Edits to an antibody Fv directed at thioredoxin

The target was thioredoxin from Actinomycetaceae, a small protein that reduces disulfide bonds. Its site combined a largely nonpolar helical surface with neighbouring loops and strands bearing acidic residues.

Target sequence: MATLEITTENLQDTIEKNDIVFLDFWADWCPPCRAFGPVFEAASREHPEMVFGKVDTESQPALAAAFKITSIPTLVAFRGGKQVFAQPGALNAQGLGRVIAEVAQ

Starting Fv: VH: EVQLVESGGGLVQPGGSLKLSCAASGFTFSRYIVHWVRQASGKGLEWVGRIDRKFKGGATAYAASMRGRLTISRDDSKNTAFLQMNSLKSDDTAMYYCVINMKVPFDQWGQGTLVTVSS VL: DIVMTQSPLSLSVTPGEPASISCRSSQSLLLILGHSILEWYLQKPGQSPQPLIYLQSNRFSGVPDRFSGSGSGTDFTLKIIRVEAEDAGTYYCMQSLKEPATFGQGTRLEIK

Computed backbone of the complex, before any changes:
């Protein structure tokens, strides 16, 4: 599986043990989230050295609250265990590609 | 207005069975995990189990102390969750609450239904 | 399971005076970004528990600012600056970092 399900139990290990981690905060009922999901998954296959994690905001309310998620989808990125990016809204493949390149430099 | 209303409590003899209901209104019930928490008289709170959303597979989990005596189910068409309790013991006497995580952990509680297990 | 331990288990306070309740967890509740997954609830006499504080320090909607939560990792404190009569009841801390969710034993606050 190219993307990883993120919960309160695995978030910290994921962030600490991987150089670059992207988090997609989403829900099944959210049409823009359903549009973004395939874009996010495709990027995970193109970048096997990075972690692409999905946070189901319906099952992970503590994570949504901790990251102050007020709209979905929201993309968050970590580098070296530190948050370096957070943006609400669905991205297309080109937009996500630019964010990935920026986080990786 | 979000509401959770438990029912089905009552007096039952040791070894008996009881089915509790949690009726929900004011929100889209099928989107939420339903938890059960109990409180013995004058005692603390104890999580007893939960049921996930049916569209995610409806998986259940139970506290170890219940050792296969509980079954949690839900009927999303009726906005209702259920707690079937079997082989009841006197130390199962408690107020039983249904609870959901709406925005933050355990932020919506019902009023509870009392289960008394006594001869 | 993560064990949650509260102290004191009972507290009697004169109106207008401060109150402080401690909660300790057997494992760190710390999440990335400095948040710990630690909640406080108040159960007033004859009522179900109601949310008070979430993620260690955030007040739930409608909770007066005389309530504050603090701490990190394994040690947490709930403070009431000036206790009022309606604050009477039992206070519980809870963790939901790992299933099963677990509660402290409760601290009964009485108003003199």
């Amino acid at each position: 599986m190219a993307t990883l399900e993120i919960t309160t139990e695995n978030l910290q290990d994921t962030i600490e043990k991987n150089d670059i981690v992207f988090l997609d905060f989403w829900a099944d009922w959210c049409p823009p989230c359903r549009a973004f999901g395939p874009v996010f998954e495709a990027a995970s296959r193109e970048h096997p050295e990075m972690v692409f994690g999905k946070v189901d905001t319906e099952s992970q309310p503590a994570l949504a609250a901790a990251f102050k998620i007020t709209s979905i989808p929201t993309l968050v990125a970590f580098r070296g265990g530190k948050q370096v990016f957070a943006q609400p809204g669905a991205l297309n493949a080109q937009g996500l590609g630019r964010v990935i390149a920026e986080v990786a430099q | 207005e979000v509401q959770l209303v438990e029912s089905g409590g009552g007096l039952v003899q040791p070894g008996g069975s009881l089915k509790l209901s949690c009726a929900a209104s004011g929100f889209t019930f099928s989107r939420y995990i339903v938890h059960w928490v109990r409180q013995a008289s004058g005692k603390g709170l104890e999580w007893v189990g939960r049921i996930d959303r049916k569209f995610k597979g409806g998986a259940t989990a139970y506290a170890a102390s219940m050792r296969g005596r509980l079954t949690i189910s839900r009927d999303d068409s009726k906005n209702t969750a259920f707690l079937q309790m079997n082989s009841l013991k006197s130390d199962d006497t408690a107020m039983y609450y249904c609870v959901i995580n709406m925005k933050v952990p355990f932020d919506q509680w019902g009023q509870g239904t009392l289960v008394t297990v006594s001869s | 399971d993560i064990v949650m331990t509260q102290s004191p288990l009972s507290l009697s306070v004169t109106p207008g005076e401060p109150a402080s309740i401690s909660c300790r967890s057997s494992q760190s509740l710390l999440l990335i970004l400095g948040h710990s997954i630690l909640e406080w609830y108040l159960q007033k006499p004859g009522q179900s528990p109601q949310p008070l504080i979430y993620l260690q320090s955030n007040r739930f909607s409608g909770v007066p600012d005389r309530f504050s939560g603090s701490g990190s990792g394994t040690d947490f404190t709930l403070k009431i600056i000036r206790v009022e009569a309606e604050d009477a009841g039992t206070y519980y801390c809870m963790q939901s970092l790992k299933e099963p969710a677990t509660f402290g034993q409760g601290t009964r606050l009485e108003i003199k």

Residues were numbered sequentially along each chain, not by an antibody convention. All structures were predicted, and binding outcomes were computed from them rather than measured. Each trial modified the running best, and edits were carried forward only where stated.

In trial 1, the heavy-chain Tyr32Gln + light-chain Leu31Ala + light-chain Leu33Phe variant was modelled as a weaker binder. Light-chain Leu31 had rested against target Leu11 and Leu63, and light-chain Leu33 against target Phe67, while heavy-chain Tyr32 had grazed target Glu58. The variant could not be placed reliably, so lost nonpolar packing was only a possible cause.

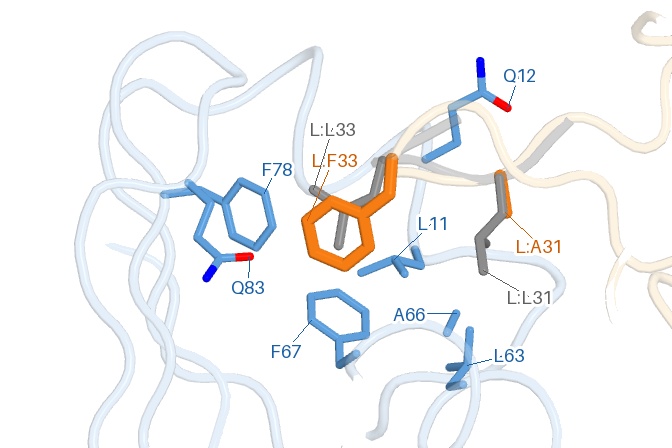
Light-chain Leu31Ala + Leu33Phe near target Leu11, Leu63 and Phe67, with old side chains gray, new ones orange and target residues blue. The close-ups each come from a single predicted structure, whose polar contacts are dashed; a bond that most other predictions lack is treated as absent in the text.

In trial 2, the predicted grip of the heavy-chain Arg31Ser + light-chain His35Ser variant neither tightened nor loosened. Heavy-chain position 31 kept only faint contact with target Trp29, and light-chain position 35 lost its packing and backbone hydrogen bond with target Ala66. A new hydrogen bond from heavy-chain Tyr32 to target Glu58 may have compensated.

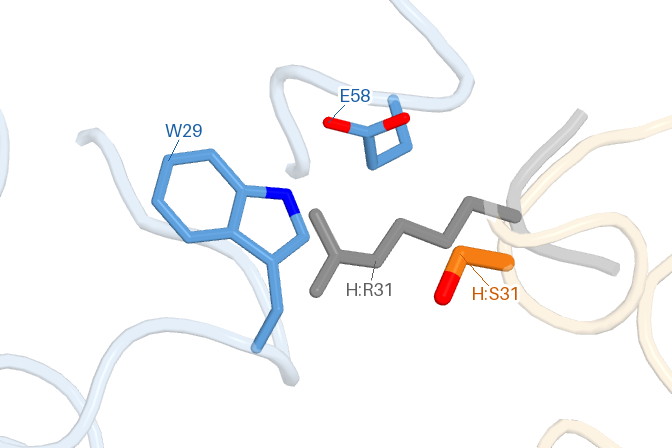
Heavy-chain Arg31Ser near target Trp29 and Glu58.

In trial 3, the heavy-chain Arg53Ser variant was predicted to associate more readily than the running best, and was carried forward. Serine gave up a salt bridge to target Asp56 and made no stable contact itself. However, heavy-chain Phe55 now packed against target Trp29 and heavy-chain Lys56 against target Asp56, suggesting that removing the bulky arginine let its neighbours settle.

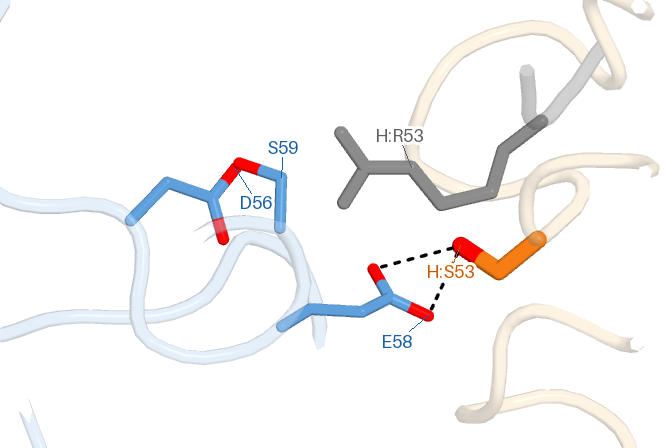
Heavy-chain Arg53Ser near target Asp56, Glu58 and Ser59.

With light-chain His35Phe in place in trial 4, predicted binding was about the same as for the running best. Histidine had packed against target Ala66, whereas phenylalanine only brushed it, so this contact appeared to matter little.

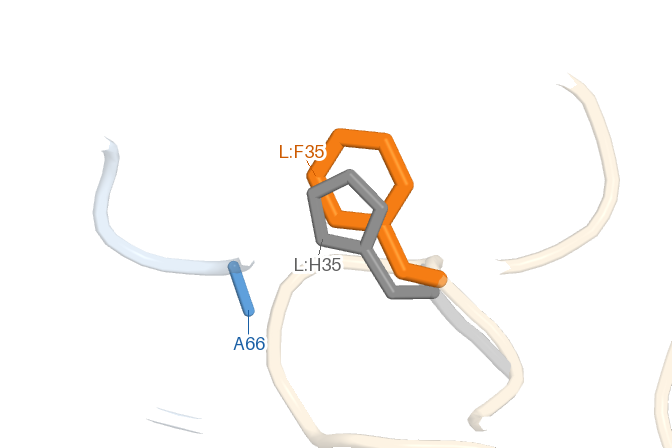
Light-chain His35Phe beside target Ala66.

For light-chain Leu30Asn + Leu97Pro in trial 5, computed binding got better, and both edits were kept. Asparagine lost a marginal contact with target Gln12, and proline stayed against target Thr8 without the earlier backbone hydrogen bond. Elsewhere, heavy-chain Ser53 gained a backbone hydrogen bond to target Glu58, and heavy-chain Val104 met target Ala65. The benefit may have been indirect, and neither edit was isolated.

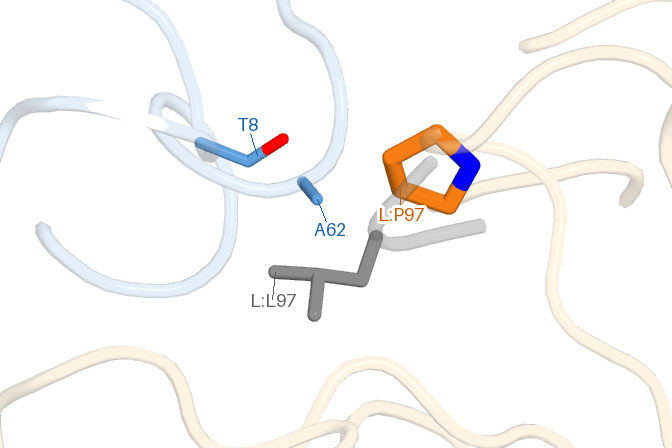
Light-chain Leu97Pro near target Thr8 and Ala62.

In trial 6, the heavy-chain Arg31Pro variant was modelled as a much weaker binder. Arginine had lain against target Trp29, but the variant had no dependable binding geometry. Proline restricts the backbone and may have distorted the loop.

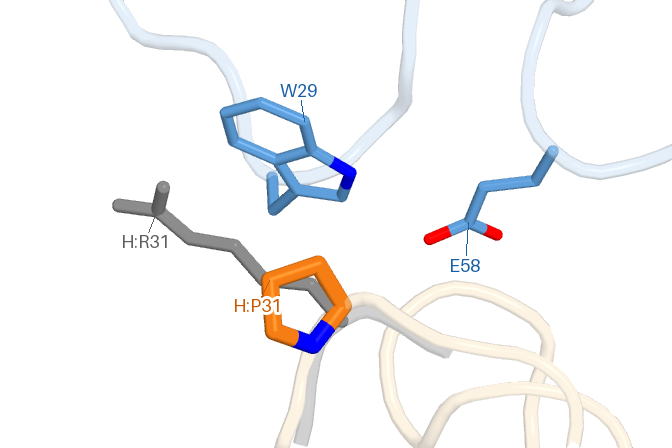
Heavy-chain Arg31Pro near target Trp29 and Glu58.

In trial 7, the predicted grip of the heavy-chain Arg31Val variant loosened. Valine still packed against target Trp29, so the contacts did not explain the decline. Since serine had been tolerated in trial 2, branching near the backbone was a likelier problem than lost charge.

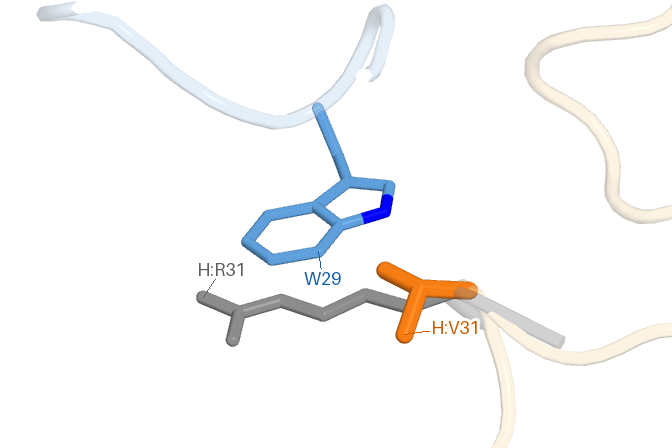
Heavy-chain Arg31Val beside target Trp29.

In trial 8, the light-chain Leu31Phe + Ile32Phe + Leu55His variant was predicted to associate far less readily than the running best. Light-chain Phe31 lost target Leu63, and light-chain Phe32 exchanged target Ile15 and Phe67 for Leu63 and Ala66. Light-chain His55 retained the leucine's contacts. The rigid rings may have fitted the helical surface poorly, although no single edit could be blamed.

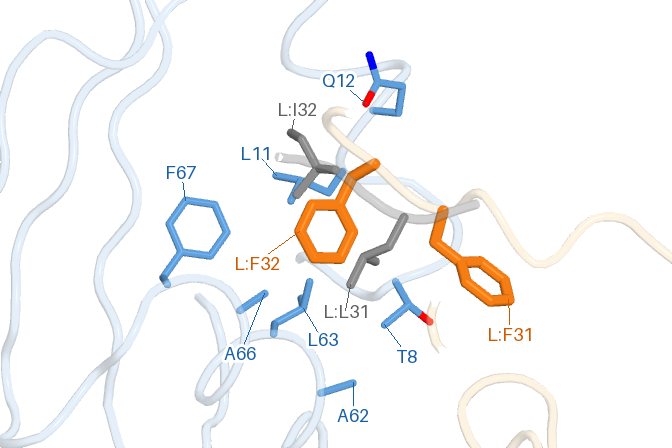
Light-chain Leu31Phe + Ile32Phe near target Thr8, Leu11, Leu63 and Phe67.

With heavy-chain Phe55Tyr + Asn101Asp in place in trial 9, predicted binding was weaker than for the running best. The aromatic ring remained against target Asp28 and Trp29, and aspartate, like asparagine, met target Pro61. These preserved contacts left the loss unexplained.

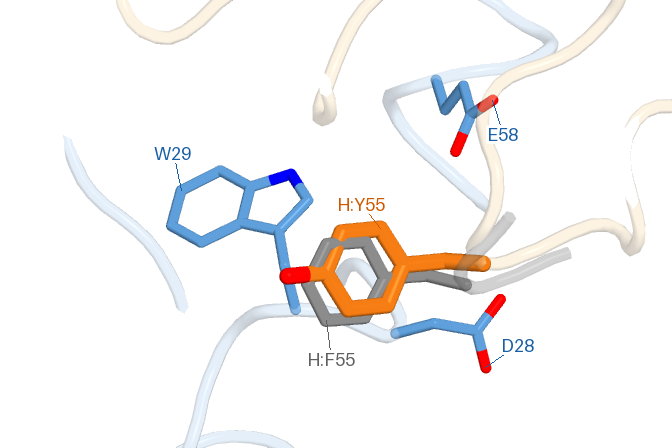
Heavy-chain Phe55Tyr near target Asp28, Trp29 and Glu58.

For heavy-chain Lys56Arg + Asn101Asp in trial 10, computed binding got much worse. Arginine kept the salt bridge to target Asp56 but lost lysine's packing against target Asp28, while aspartate stayed on target Pro61. This acidic patch may have required lysine's shape as well as its charge, although arginine was not tested alone.

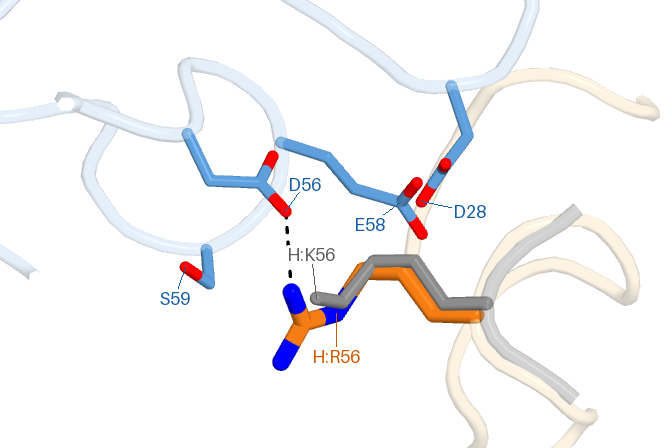
Heavy-chain Lys56Arg near target Asp28, Asp56 and Glu58.

In trial 11, the heavy-chain Phe55Tyr variant was modelled as about equal to the running best in binding. Either ring covered target Asp28 and Trp29. The decline in trial 9 therefore seemed to involve heavy-chain Asn101Asp, alone or in combination.

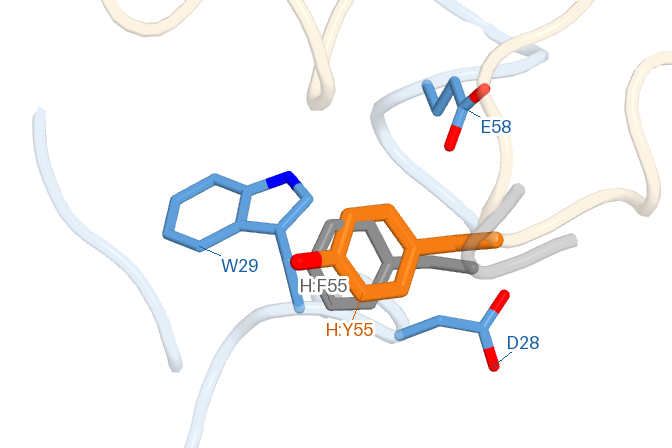
Heavy-chain Phe55Tyr beside target Asp28 and Trp29.

In trial 12, the predicted grip of the heavy-chain Phe55Asn + light-chain Leu33Gln + light-chain Leu55Ala variant loosened. Asparagine scarcely reached target Asp28 and Trp29, and alanine kept target Ala66 but lost Ala62 and Ala65. Glutamine traded packing against target Phe67 for a hydrogen bond to the target Gly81 backbone, which apparently did not offset the lost packing.

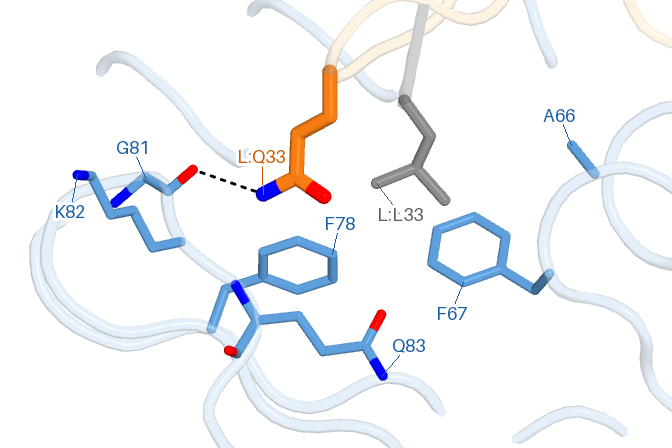
Light-chain Leu33Gln near target Phe67, Phe78 and Gly81.

In trial 13, the heavy-chain Ser53Gly + light-chain Leu55Tyr variant was predicted to associate far less readily than the running best. Serine had hydrogen-bonded to target Glu58, and leucine had covered target Ala62, Ala65 and Ala66. No reliable placement emerged, leaving glycine's flexibility and tyrosine's bulk as possible causes.

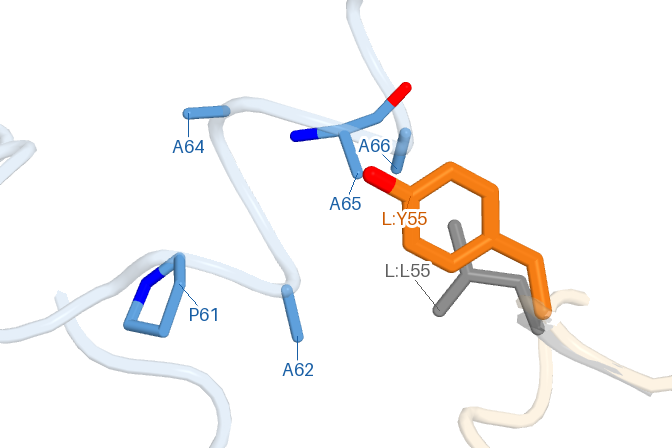
Light-chain Leu55Tyr, overlaid on the earlier design's pose, near target Ala62, Ala65 and Ala66.

With heavy-chain Asp52Met + heavy-chain Phe55Tyr + light-chain Pro97Phe in place in trial 14, predicted binding was stronger than for the running best, and all three edits were kept. Methionine packed against target Ser59, replacing an aspartate that had grazed, and perhaps repelled, target Glu58. Phenylalanine restored the backbone hydrogen bond to target Thr8 and also reached Glu9, while tyrosine preserved the earlier ring's contacts. Their individual contributions were not resolved.

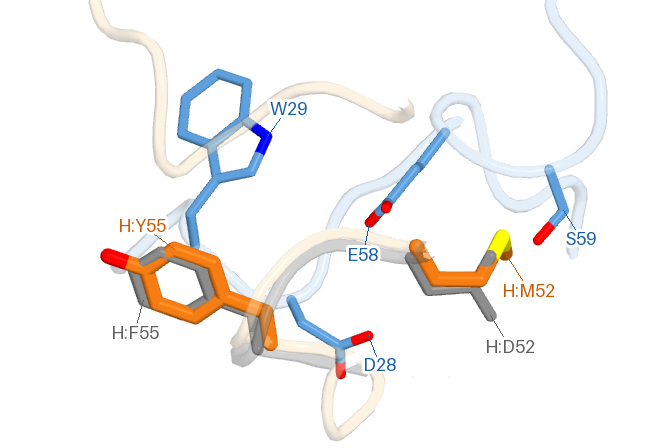
Heavy-chain Asp52Met + Phe55Tyr near target Asp28, Trp29, Glu58 and Ser59.

For heavy-chain Asn101Asp in trial 15, computed binding stayed about where it was. Both side chains lay against target Pro61. Aspartate was thus tolerated here, suggesting that any earlier penalty depended on the surrounding sequence.

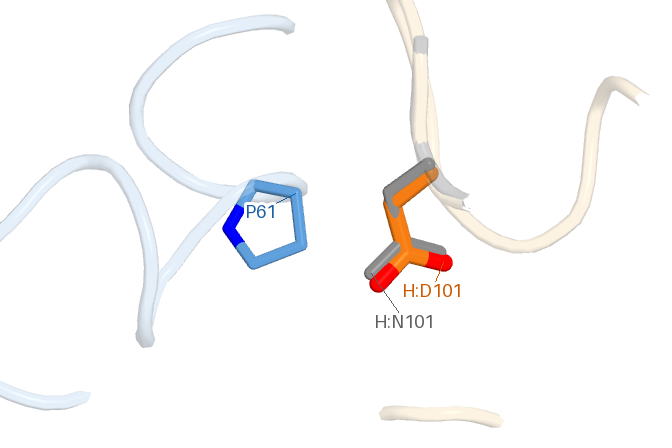
Heavy-chain Asn101Asp beside target Pro61.

In trial 16, the heavy-chain Ser53Arg + heavy-chain Tyr55Phe + light-chain Phe97Leu variant was modelled as a much weaker binder. Arginine regained its salt bridge to target Asp56 in place of hydrogen bonding to Glu58, and heavy-chain Lys56 lost its bridge to target Asp28. Heavy-chain Phe55 shifted from target Trp29 to Trp26, and leucine no longer reached target Glu9. As in trial 3, arginine may have displaced its neighbours.

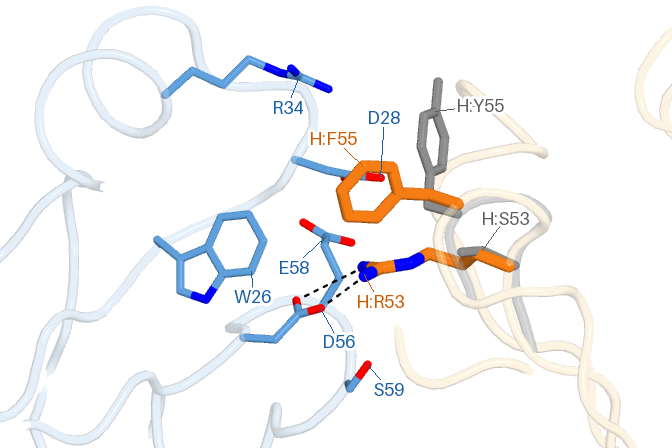
Heavy-chain Ser53Arg + Tyr55Phe, with the old binder overlaid on the new pose, near target Trp26, Asp28, Asp56 and Glu58.

In trial 17, the predicted grip of the heavy-chain Arg31Ile + heavy-chain Ile33His + light-chain Leu31Ser variant loosened. The new isoleucine stayed on target Trp29, and histidine added a hydrogen bond to the target Glu58 backbone, but serine only skimmed target Leu11 and Leu63. Lost nonpolar packing or isoleucine's valine-like branching could have contributed.

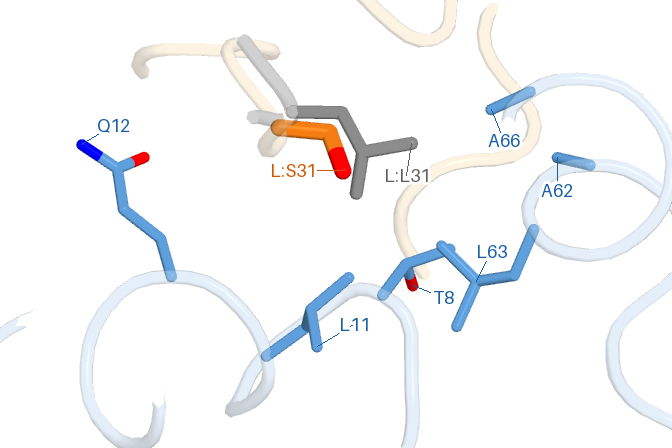
Light-chain Leu31Ser near target Leu11, Gln12 and Leu63.

In trial 18, the heavy-chain Arg31Tyr + Val104Ser variant was predicted to associate about as readily as the running best. Tyrosine took over the packing against target Trp29, while serine largely gave up valine's contact with target Ala65. Either both edits mattered little or their effects cancelled.

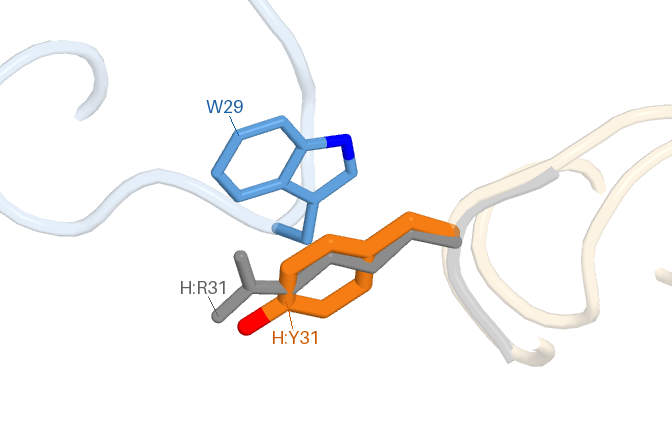
Heavy-chain Arg31Tyr beside target Trp29.

The best design overall came from trial 14 and carried heavy-chain Asp52Met + Arg53Ser + Phe55Tyr and light-chain Leu30Asn + Leu97Phe. It was predicted to bind far better than the starting Fv, with a confidently modelled interface.

Final Fv: VH: EVQLVESGGGLVQPGGSLKLSCAASGFTFSRYIVHWVRQASGKGLEWVGRIMSKYKGGATAYAASMRGRLTISRDDSKNTAFLQMNSLKSDDTAMYYCVINMKVPFDQWGQGTLVTVSS VL: DIVMTQSPLSLSVTPGEPASISCRSSQSLNLILGHSILEWYLQKPGQSPQPLIYLQSNRFSGVPDRFSGSGSGTDFTLKIIRVEAEDAGTYYCMQSFKEPATFGQGTRLEIK

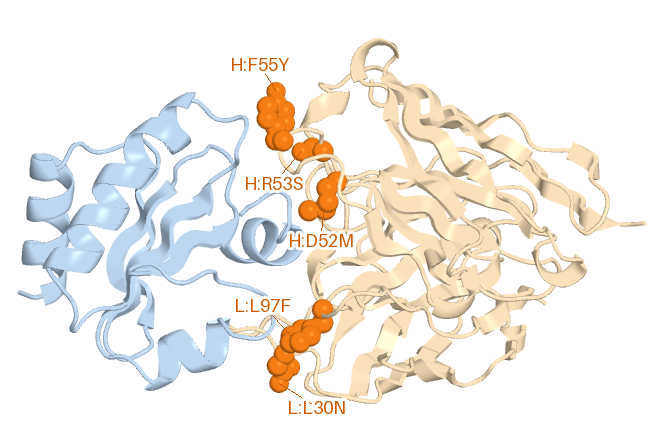
The final complex, with the target pale blue, the binder pale orange and side chains differing from the start as orange spheres.

On the target's helical surface, the predictions favored medium-sized aliphatic side chains: light-chain Leu31, Ile32 and Leu33 around target Leu11, Leu63, Phe67 and Phe78, and light-chain Leu55 over target Ala65 and Ala66. Combinations placing small, polar or aromatic residues there all fared worse. Nearby, the best design set light-chain Phe97 against target Thr8 and Glu9.

At the acidic patch, the predictions favored a small serine at heavy-chain position 53 beside target Glu58, an aromatic ring at heavy-chain position 55 against target Asp28 and Trp29, and heavy-chain Lys56 bridging target Asp28 and Asp56, accompanied by uncharged heavy-chain Met52 on target Ser59. Much of this evidence came from combined edits. Single edits gave the clearest things to avoid: arginine at heavy-chain position 53, despite its salt bridge, and proline or valine at heavy-chain position 31.